Biochemist: The target is a helix-turn-helix protein from Corynebacterium: MAGHPRRKPDTYGLEIAAQMRSVLAAHNLRQRRVAELTSISTSQLSQYFRGEKSPTVDEFIEICIAMDIPPQEVFTKAIETVAARHRQIPGVEAYGATQRMMTGRS

The starting antibody Fv, with heavy (HC) and light (LC) chains each numbered sequentially, is: VH: QVQLVESGPGRVKPSQTLSLTCTVSGDSVSNIYVFWNWIRQPAGKELEWIGRIKASGSTKYNPSLKSRVTISVDRSKNEFSLTLNSVTAADTAVYFCGRGERTGYIGYWGQGTLVTVSS VL: AIQMTQSPSTLSASVGDRVTITCRASQDIEKYLAWYQQKPGKAPKLLIYDASKLQSGVPTRFSGSGSGTEFTLTISSLQPDDFASYYCQQYDKGSTFGRGTKVEIK

Predicted starting complex, target first:
Amino acid sequence: MAGHPRRKPDTYGLEIAAQMRSVLAAHNLRQRRVAELTSISTSQLSQYFRGEKSPTVDEFIEICIAMDIPPQEVFTKAIETVAARHRQIPGVEAYGATQRMMTGRS
Amino acid sequence: QVQLVESGPGRVKPSQTLSLTCTVSGDSVSNIYVFWNWIRQPAGKELEWIGRIKASGSTKYNPSLKSRVTISVDRSKNEFSLTLNSVTAADTAVYFCGRGERTGYIGYWGQGTLVTVSS
Amino acid sequence: AIQMTQSPSTLSASVGDRVTITCRASQDIEKYLAWYQQKPGKAPKLLIYDASKLQSGVPTRFSGSGSGTEFTLTISSLQPDDFASYYCQQYDKGSTFGRGTKVEIK
């Protein structure tokens, strides 16, 4: 909604931003090119790539199309990266195993 | 197969408004991966890009025409349209619609329709 | 707006000749350039996109090269079907076409 600030990015939002920056670099793309191919301003794109603000789902998809990468690959890589960090924190595997059994989440 | 067909009046009087429609088959104007373009070519002269519209409704126009141009989509008819105001003889041209691919090159063109501006 | 200078304006050639057509952009457009063939009374047909990528169904005698501000279209061995006009298009910022090159029989 206009006038209501979006929640600041946290664990997954920050990792999605990092993955988007990685794609930008790997594909040798400048942010101005993403702005040309989307309806998103250069100012707002800069915030998204720095992880200062999260794009909407529609904006995320539009950015990925402009960068020539399937949105599901960016999303999946971000989730896997965060999950790998949790496996290295003491006690996380025990909590995660219990959580998966109780919720049925994968 | 993607096909684009221009339609509209072949003749428009000076100072009036030129209106054209492009009917799309084999794809949807709601396709978020492409751009919907208008291009024109005066007889024996250069191709001139007029502008484009995305499925979102976002537009970009040639700065030399921007003050007179509107491009719009009609999702229910699977069409997109061109409106050019205050025409003169200089606006006489063959008008093409085109599907712009992801980065902006035009992969599919309509056959073109001649619009003559004359009294 | 980005200007495209296309040369030559007219080129006389014989079947079997190697033909080279040049486009120069008024500013760096990276690889965002396409080449089109147009025959009288017909719509343009895409040959090359992103400076050097051959469109599906286009004969391999057509090739494109360049980046930044200088681009070439080459026809390695001109065929009778290749007598036509050729246009470049930049799509880095908005879109601009070159003035065209007419390839005529010598």

Structural biologist: All structures and binding effects here are model predictions, so experiments might show otherwise.

Biochemist: Is HC I32N with HC F35V favourable for binding?

Structural biologist: No, it is predicted to be unfavourable. In CDR-H1, I32 rests against target I65 and F35 against target L37. Asparagine only grazes I65, and valine makes no lasting contact. Uncovering these hydrophobic residues probably explains the loss, so the start remains the running best.

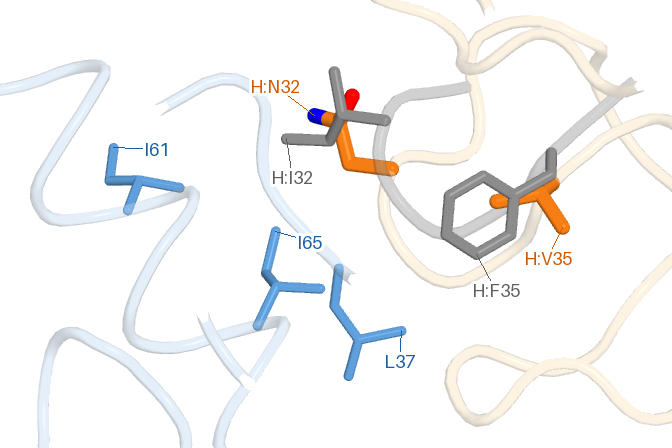
HC I32N and F35V near target L37, I61 and I65, with old side chains gray, new ones orange and target residues blue. These views use one predicted model apiece and draw its polar contacts as dashes; the text counts only contacts that most of the models share.

Biochemist: Does LC Y32W hold the target more firmly than the running best?

Structural biologist: Yes, more firmly in the model, and it becomes the running best. Both rings lie against target R33 from CDR-L1, but the broader indole may suit arginine's flat, charged end better. The gain comes despite LC E30 losing its salt bridge to target R32, and LC D92 its backbone hydrogen bond to target R33.

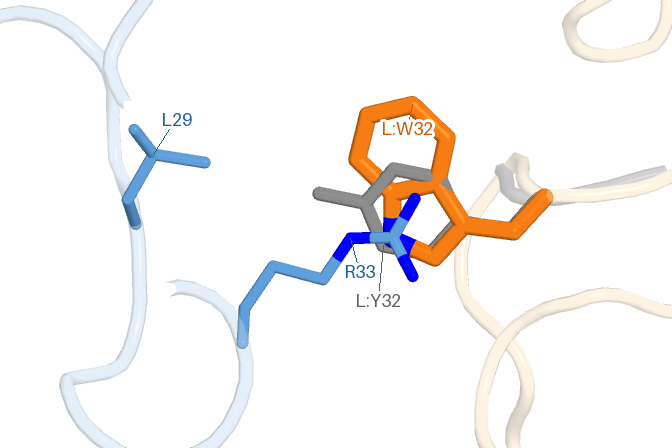
LC Y32W with target L29 and R33.

Biochemist: Sort HC R52H with LC D92E: stronger binder, weaker binder or no change?

Structural biologist: A weaker binder, by prediction, so neither is kept. HC R52 in CDR-H2 hydrogen-bonds to the backbone of target E36, while the shorter histidine has no stable contact. HC S58 also leaves target S39. LC E92 in CDR-L3 keeps the salt bridge to target R32 and adds bonds to R33, so I suspect the histidine.

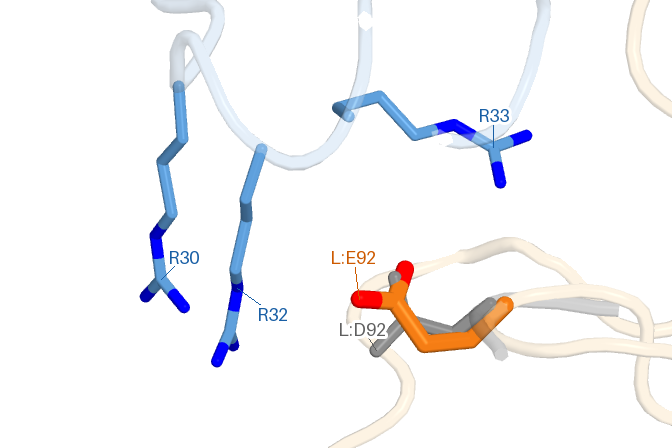
LC D92E with target R30, R32 and R33.

Biochemist: What does HC I32N with LC Y91F do to affinity?

Structural biologist: It leaves predicted affinity about where it is, and the running best stands. Asparagine again loses most contact with target I65. LC 91 bonds to target R33 through its backbone, which phenylalanine preserves. HC F35V now looks the likelier problem in the first design, though added bonds from HC R52 and LC D92 could mask a cost here.

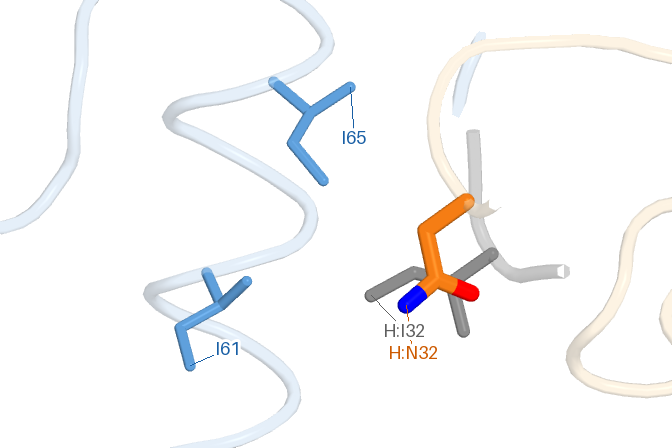
HC I32N with target I61 and I65.

Biochemist: How does binding shift, if at all, with HC K60H?

Structural biologist: Computed binding hardly shifts, so lysine stays. Histidine gives up the packing and salt bridge between this CDR-H2 position and target E36. However, HC R52 gains a salt bridge to that glutamate, which may compensate.

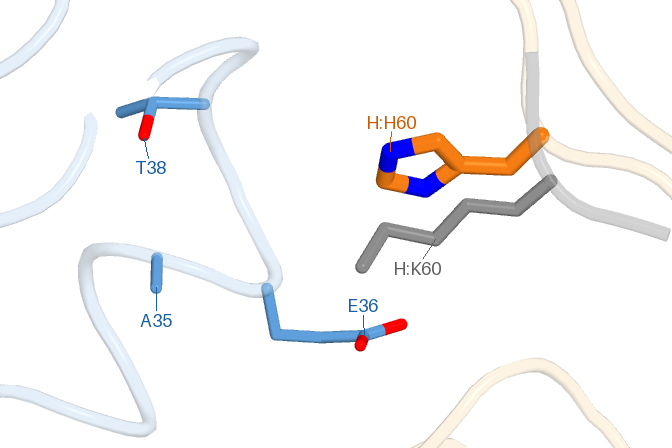
HC K60H with target A35, E36 and T38.

Biochemist: How does HC G104L with LC K93S compare with the running best?

Structural biologist: It is predicted to outperform it, and both changes carry forward. Glycine in CDR-H3 makes no consistent contact, whereas leucine settles against target L37. LC K93 only brushes target R32 and E36, and serine only E36. HC R52 also gains a salt bridge to E36. The hydrophobic pairing is a plausible cause, but neither change is tested alone.

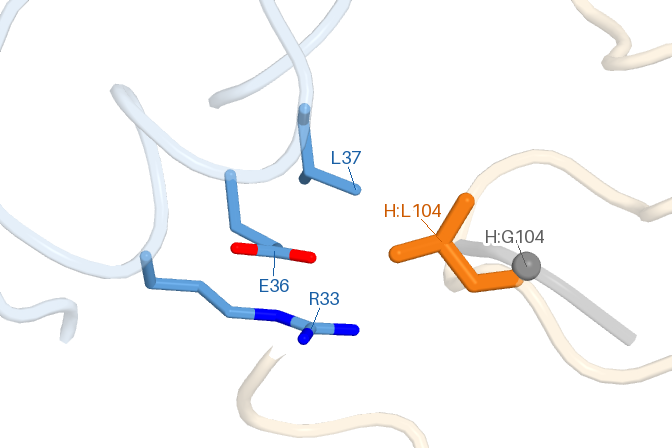
HC G104L with target R33, E36 and L37.

Biochemist: Is HC S58G with LC D92E favourable?

Structural biologist: It is neutral in the model, so neither is adopted. Glycine loses most of the serine's contact with target S39, and either acid at LC 92 pairs with target R32. That tolerance adds to the suspicion on HC R52H earlier.

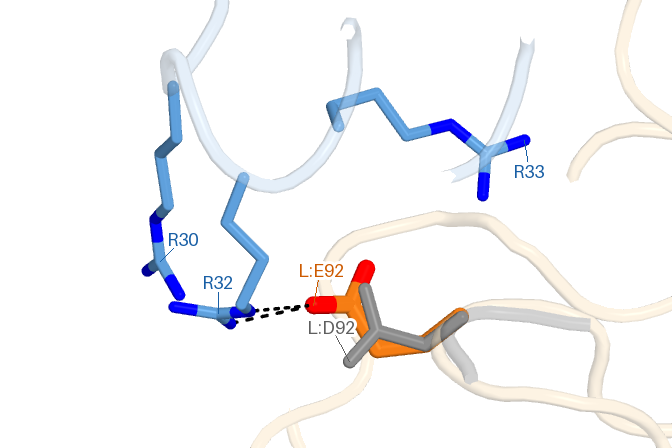
LC D92E with target R30, R32 and R33.

Biochemist: Does HC S58Y with HC R102E grip the target more firmly?

Structural biologist: No, less firmly by prediction, and both are dropped. Tyrosine still lies against target S39. HC R102 in CDR-H3 hydrogen-bonds to the backbone of target A66, and packs and forms a salt bridge with target D68. Glutamate loses all this and merely skims target L37, making it the likelier cause.

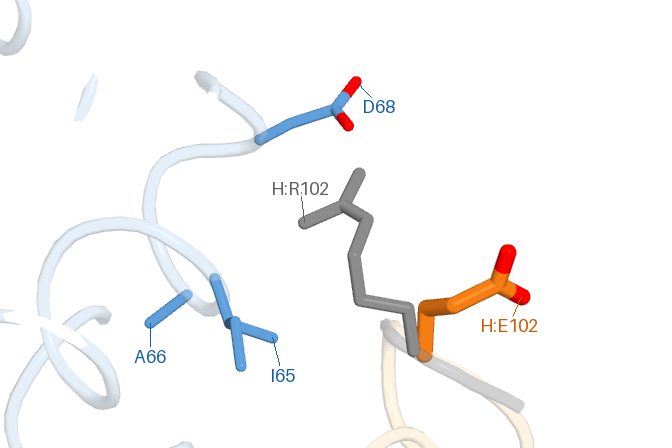
HC R102E with target I65, A66 and D68.

Biochemist: Is HC F35Y a stronger binder, a weaker one or no change?

Structural biologist: Essentially no predicted change, so phenylalanine stays. Tyrosine keeps the packing on target L37 and adds a hydrogen bond to its backbone. That bond may only repay the cost of taking the hydroxyl out of water.

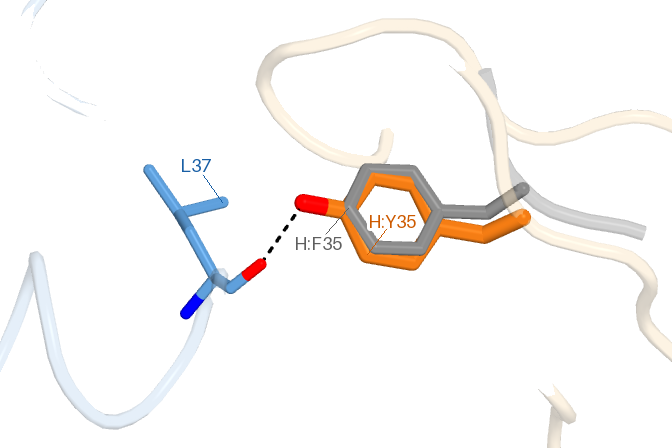
HC F35Y with target L37.

Biochemist: What does LC Y91P do to affinity?

Structural biologist: It reduces predicted affinity sharply and is discarded. The backbone hydrogen bond to target R33 disappears, perhaps because proline constrains CDR-L3. HC K54 also loses its bond to target L37, and HC R102 its bond to A66 and packing on D68. New bonds from LC D92 and S93 do not make up for it.

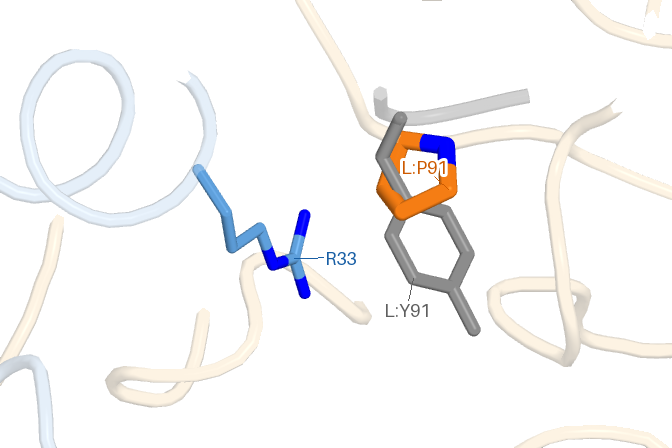
LC Y91P with target R33.

Biochemist: How does binding shift with HC R102D?

Structural biologist: Downward in the model, so arginine stays. Like glutamate, aspartate loses target A66 and D68 and scarcely reaches L37. This time the change stands alone, supporting the idea that this site needs a positive hydrogen-bond donor.

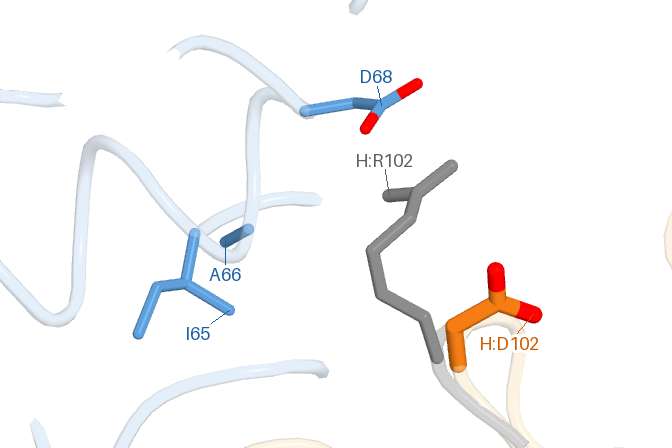
HC R102D with target I65, A66 and D68.

Biochemist: How does HC L104E with LC E30W compare with the running best?

Structural biologist: It is predicted to fall far short and is set aside. HC E104 still contacts target L37 but puts negative charge near target E36, whose salt bridge with HC R52 disappears. In CDR-L1, tryptophan trades the packing and salt bridge with target R30 for contact with target N28. Either change could hurt by spoiling the charge matching.

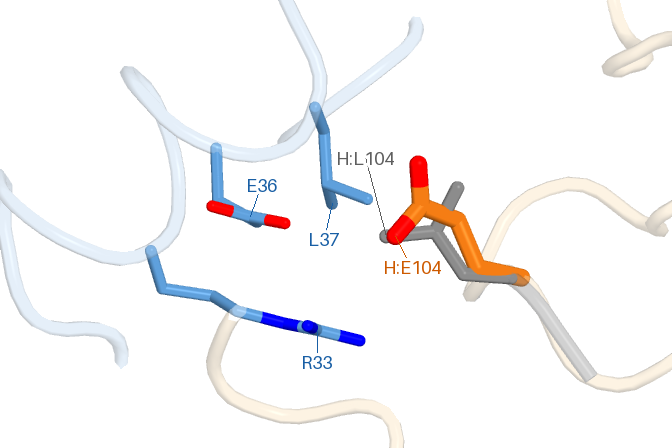
HC L104E with target R33, E36 and L37.

Biochemist: Is LC Y91L with LC G94R favourable?

Structural biologist: Yes, it is predicted to be favourable and becomes the running best. Both keep their backbone hydrogen bonds, LC 91 to target R33 and LC 94 to target E36, and arginine adds a salt bridge to E36. HC K60 trades its own E36 bridge for a bond to the backbone of target T38, while LC W32 gains contact with target L29. The arginine may drive this, but the changes are not separated.

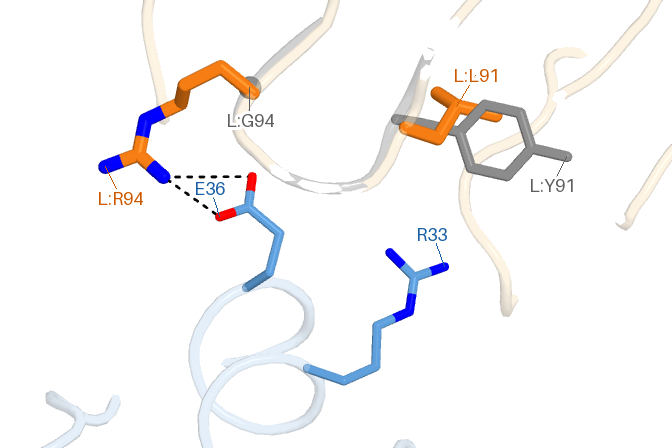
LC G94R and Y91L with target R33 and E36.

Biochemist: Does HC Y33F hold the target more firmly?

Structural biologist: No, about as firmly in the model, so tyrosine remains. Either CDR-H1 ring sits against target I65, suggesting the hydroxyl contributes little.

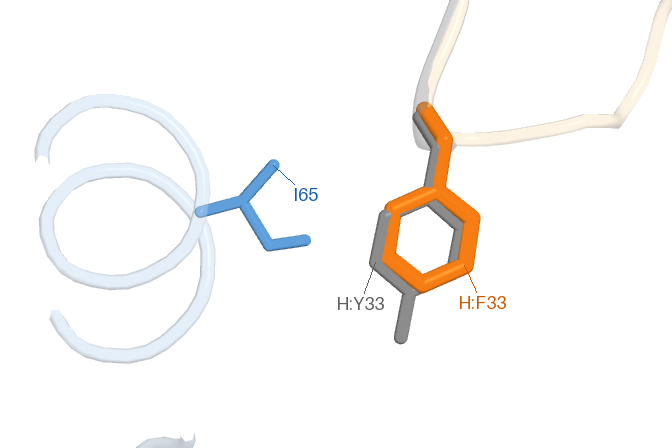
HC Y33F with target I65.

Biochemist: Where does HC K60Y with LC W32R belong: stronger, weaker or no change?

Structural biologist: Much weaker, by prediction, and neither is kept. Tyrosine loses the lysine's packing on target E36 and bond to T38. The new LC arginine leaves target L29 and lies against target R33, where like charges probably repel. HC R52 also loses both bonds to E36, and HC I32 slips off target I65.

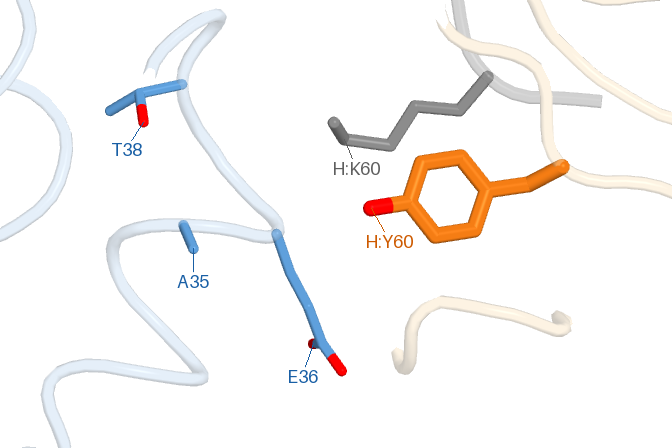
HC K60Y with target A35, E36 and T38.

Biochemist: What does HC T103E with HC L104F do to affinity?

Structural biologist: It greatly reduces computed affinity, so both are dropped. HC 103 keeps its backbone bond to target R33, but phenylalanine makes only glancing contact with target E36 and L37, where leucine fits against L37. HC R52 loses its salt bridge to E36, and HC R102 its bond to target A66. The ring may be too bulky, though the glutamate could contribute.

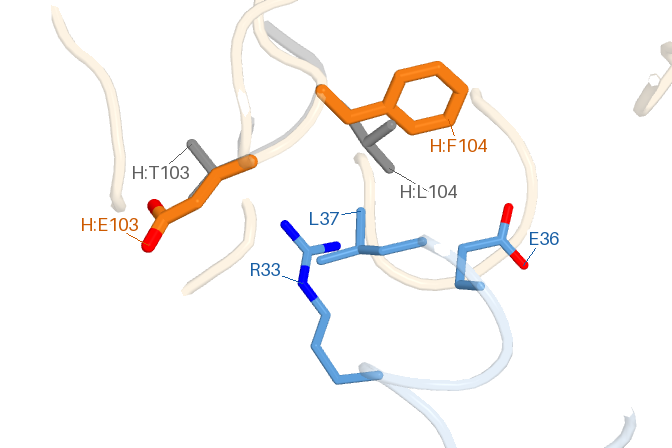
HC L104F and T103E with target R33, E36 and L37.

Biochemist: How does binding shift with HC R52V?

Structural biologist: It is predicted to shift downward, so arginine stays. Short, nonpolar valine replaces neither the salt bridge to target E36 nor the hydrogen bond to its backbone. HC K54 also loses its bond to target L37. As with histidine, reach and charge seem to be missing.

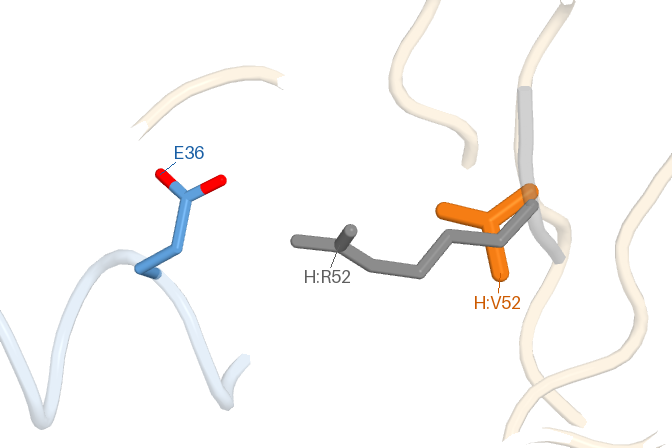
HC R52V with target E36.

Biochemist: Which design is best overall?

Structural biologist: The one carrying HC G104L and LC Y32W, Y91L, K93S and G94R. It has a confidently modelled interface and is predicted to bind far better than the start: VH: QVQLVESGPGRVKPSQTLSLTCTVSGDSVSNIYVFWNWIRQPAGKELEWIGRIKASGSTKYNPSLKSRVTISVDRSKNEFSLTLNSVTAADTAVYFCGRGERTLYIGYWGQGTLVTVSS VL: AIQMTQSPSTLSASVGDRVTITCRASQDIEKWLAWYQQKPGKAPKLLIYDASKLQSGVPTRFSGSGSGTEFTLTISSLQPDDFASYYCQQLDSRSTFGRGTKVEIK

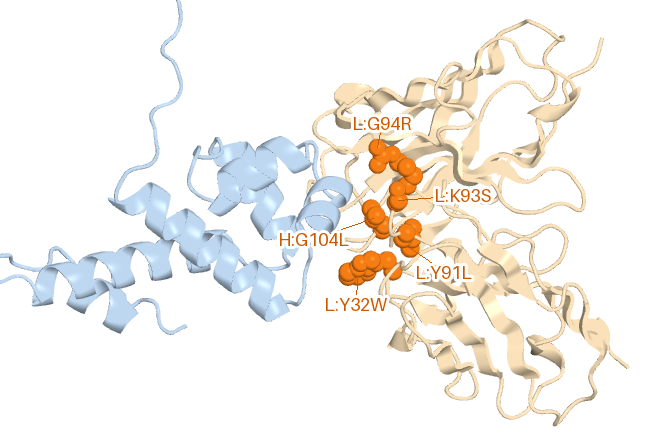
The whole final complex, with the target pale blue, the binder pale orange and side chains that differ from the start as orange spheres.

Biochemist: What does this target want from a binder?

Structural biologist: The predictions favour matched charges around a hydrophobic contact. Target E36 takes arginines at HC 52 and LC 94, target D68 takes HC R102, and target E62 pairs with HC K54. Target R30 pairs with LC D28 and E30, and target R32 with either acid at LC 92.

Target L37 is best covered by leucine at HC 104 and an aromatic ring at HC 35. Target R33 suits tryptophan at LC 32, plus backbone bonds from LC 91 and HC 103. HC 32, 33 and 58 appear more forgiving.

The predictions argue against proline at LC 91, acids at HC 102 and shorter side chains at HC 52. On evidence from paired changes only, they also discourage valine at HC 35, glutamate or phenylalanine at HC 104, losing the acid at LC 30, and positive charge at LC 32.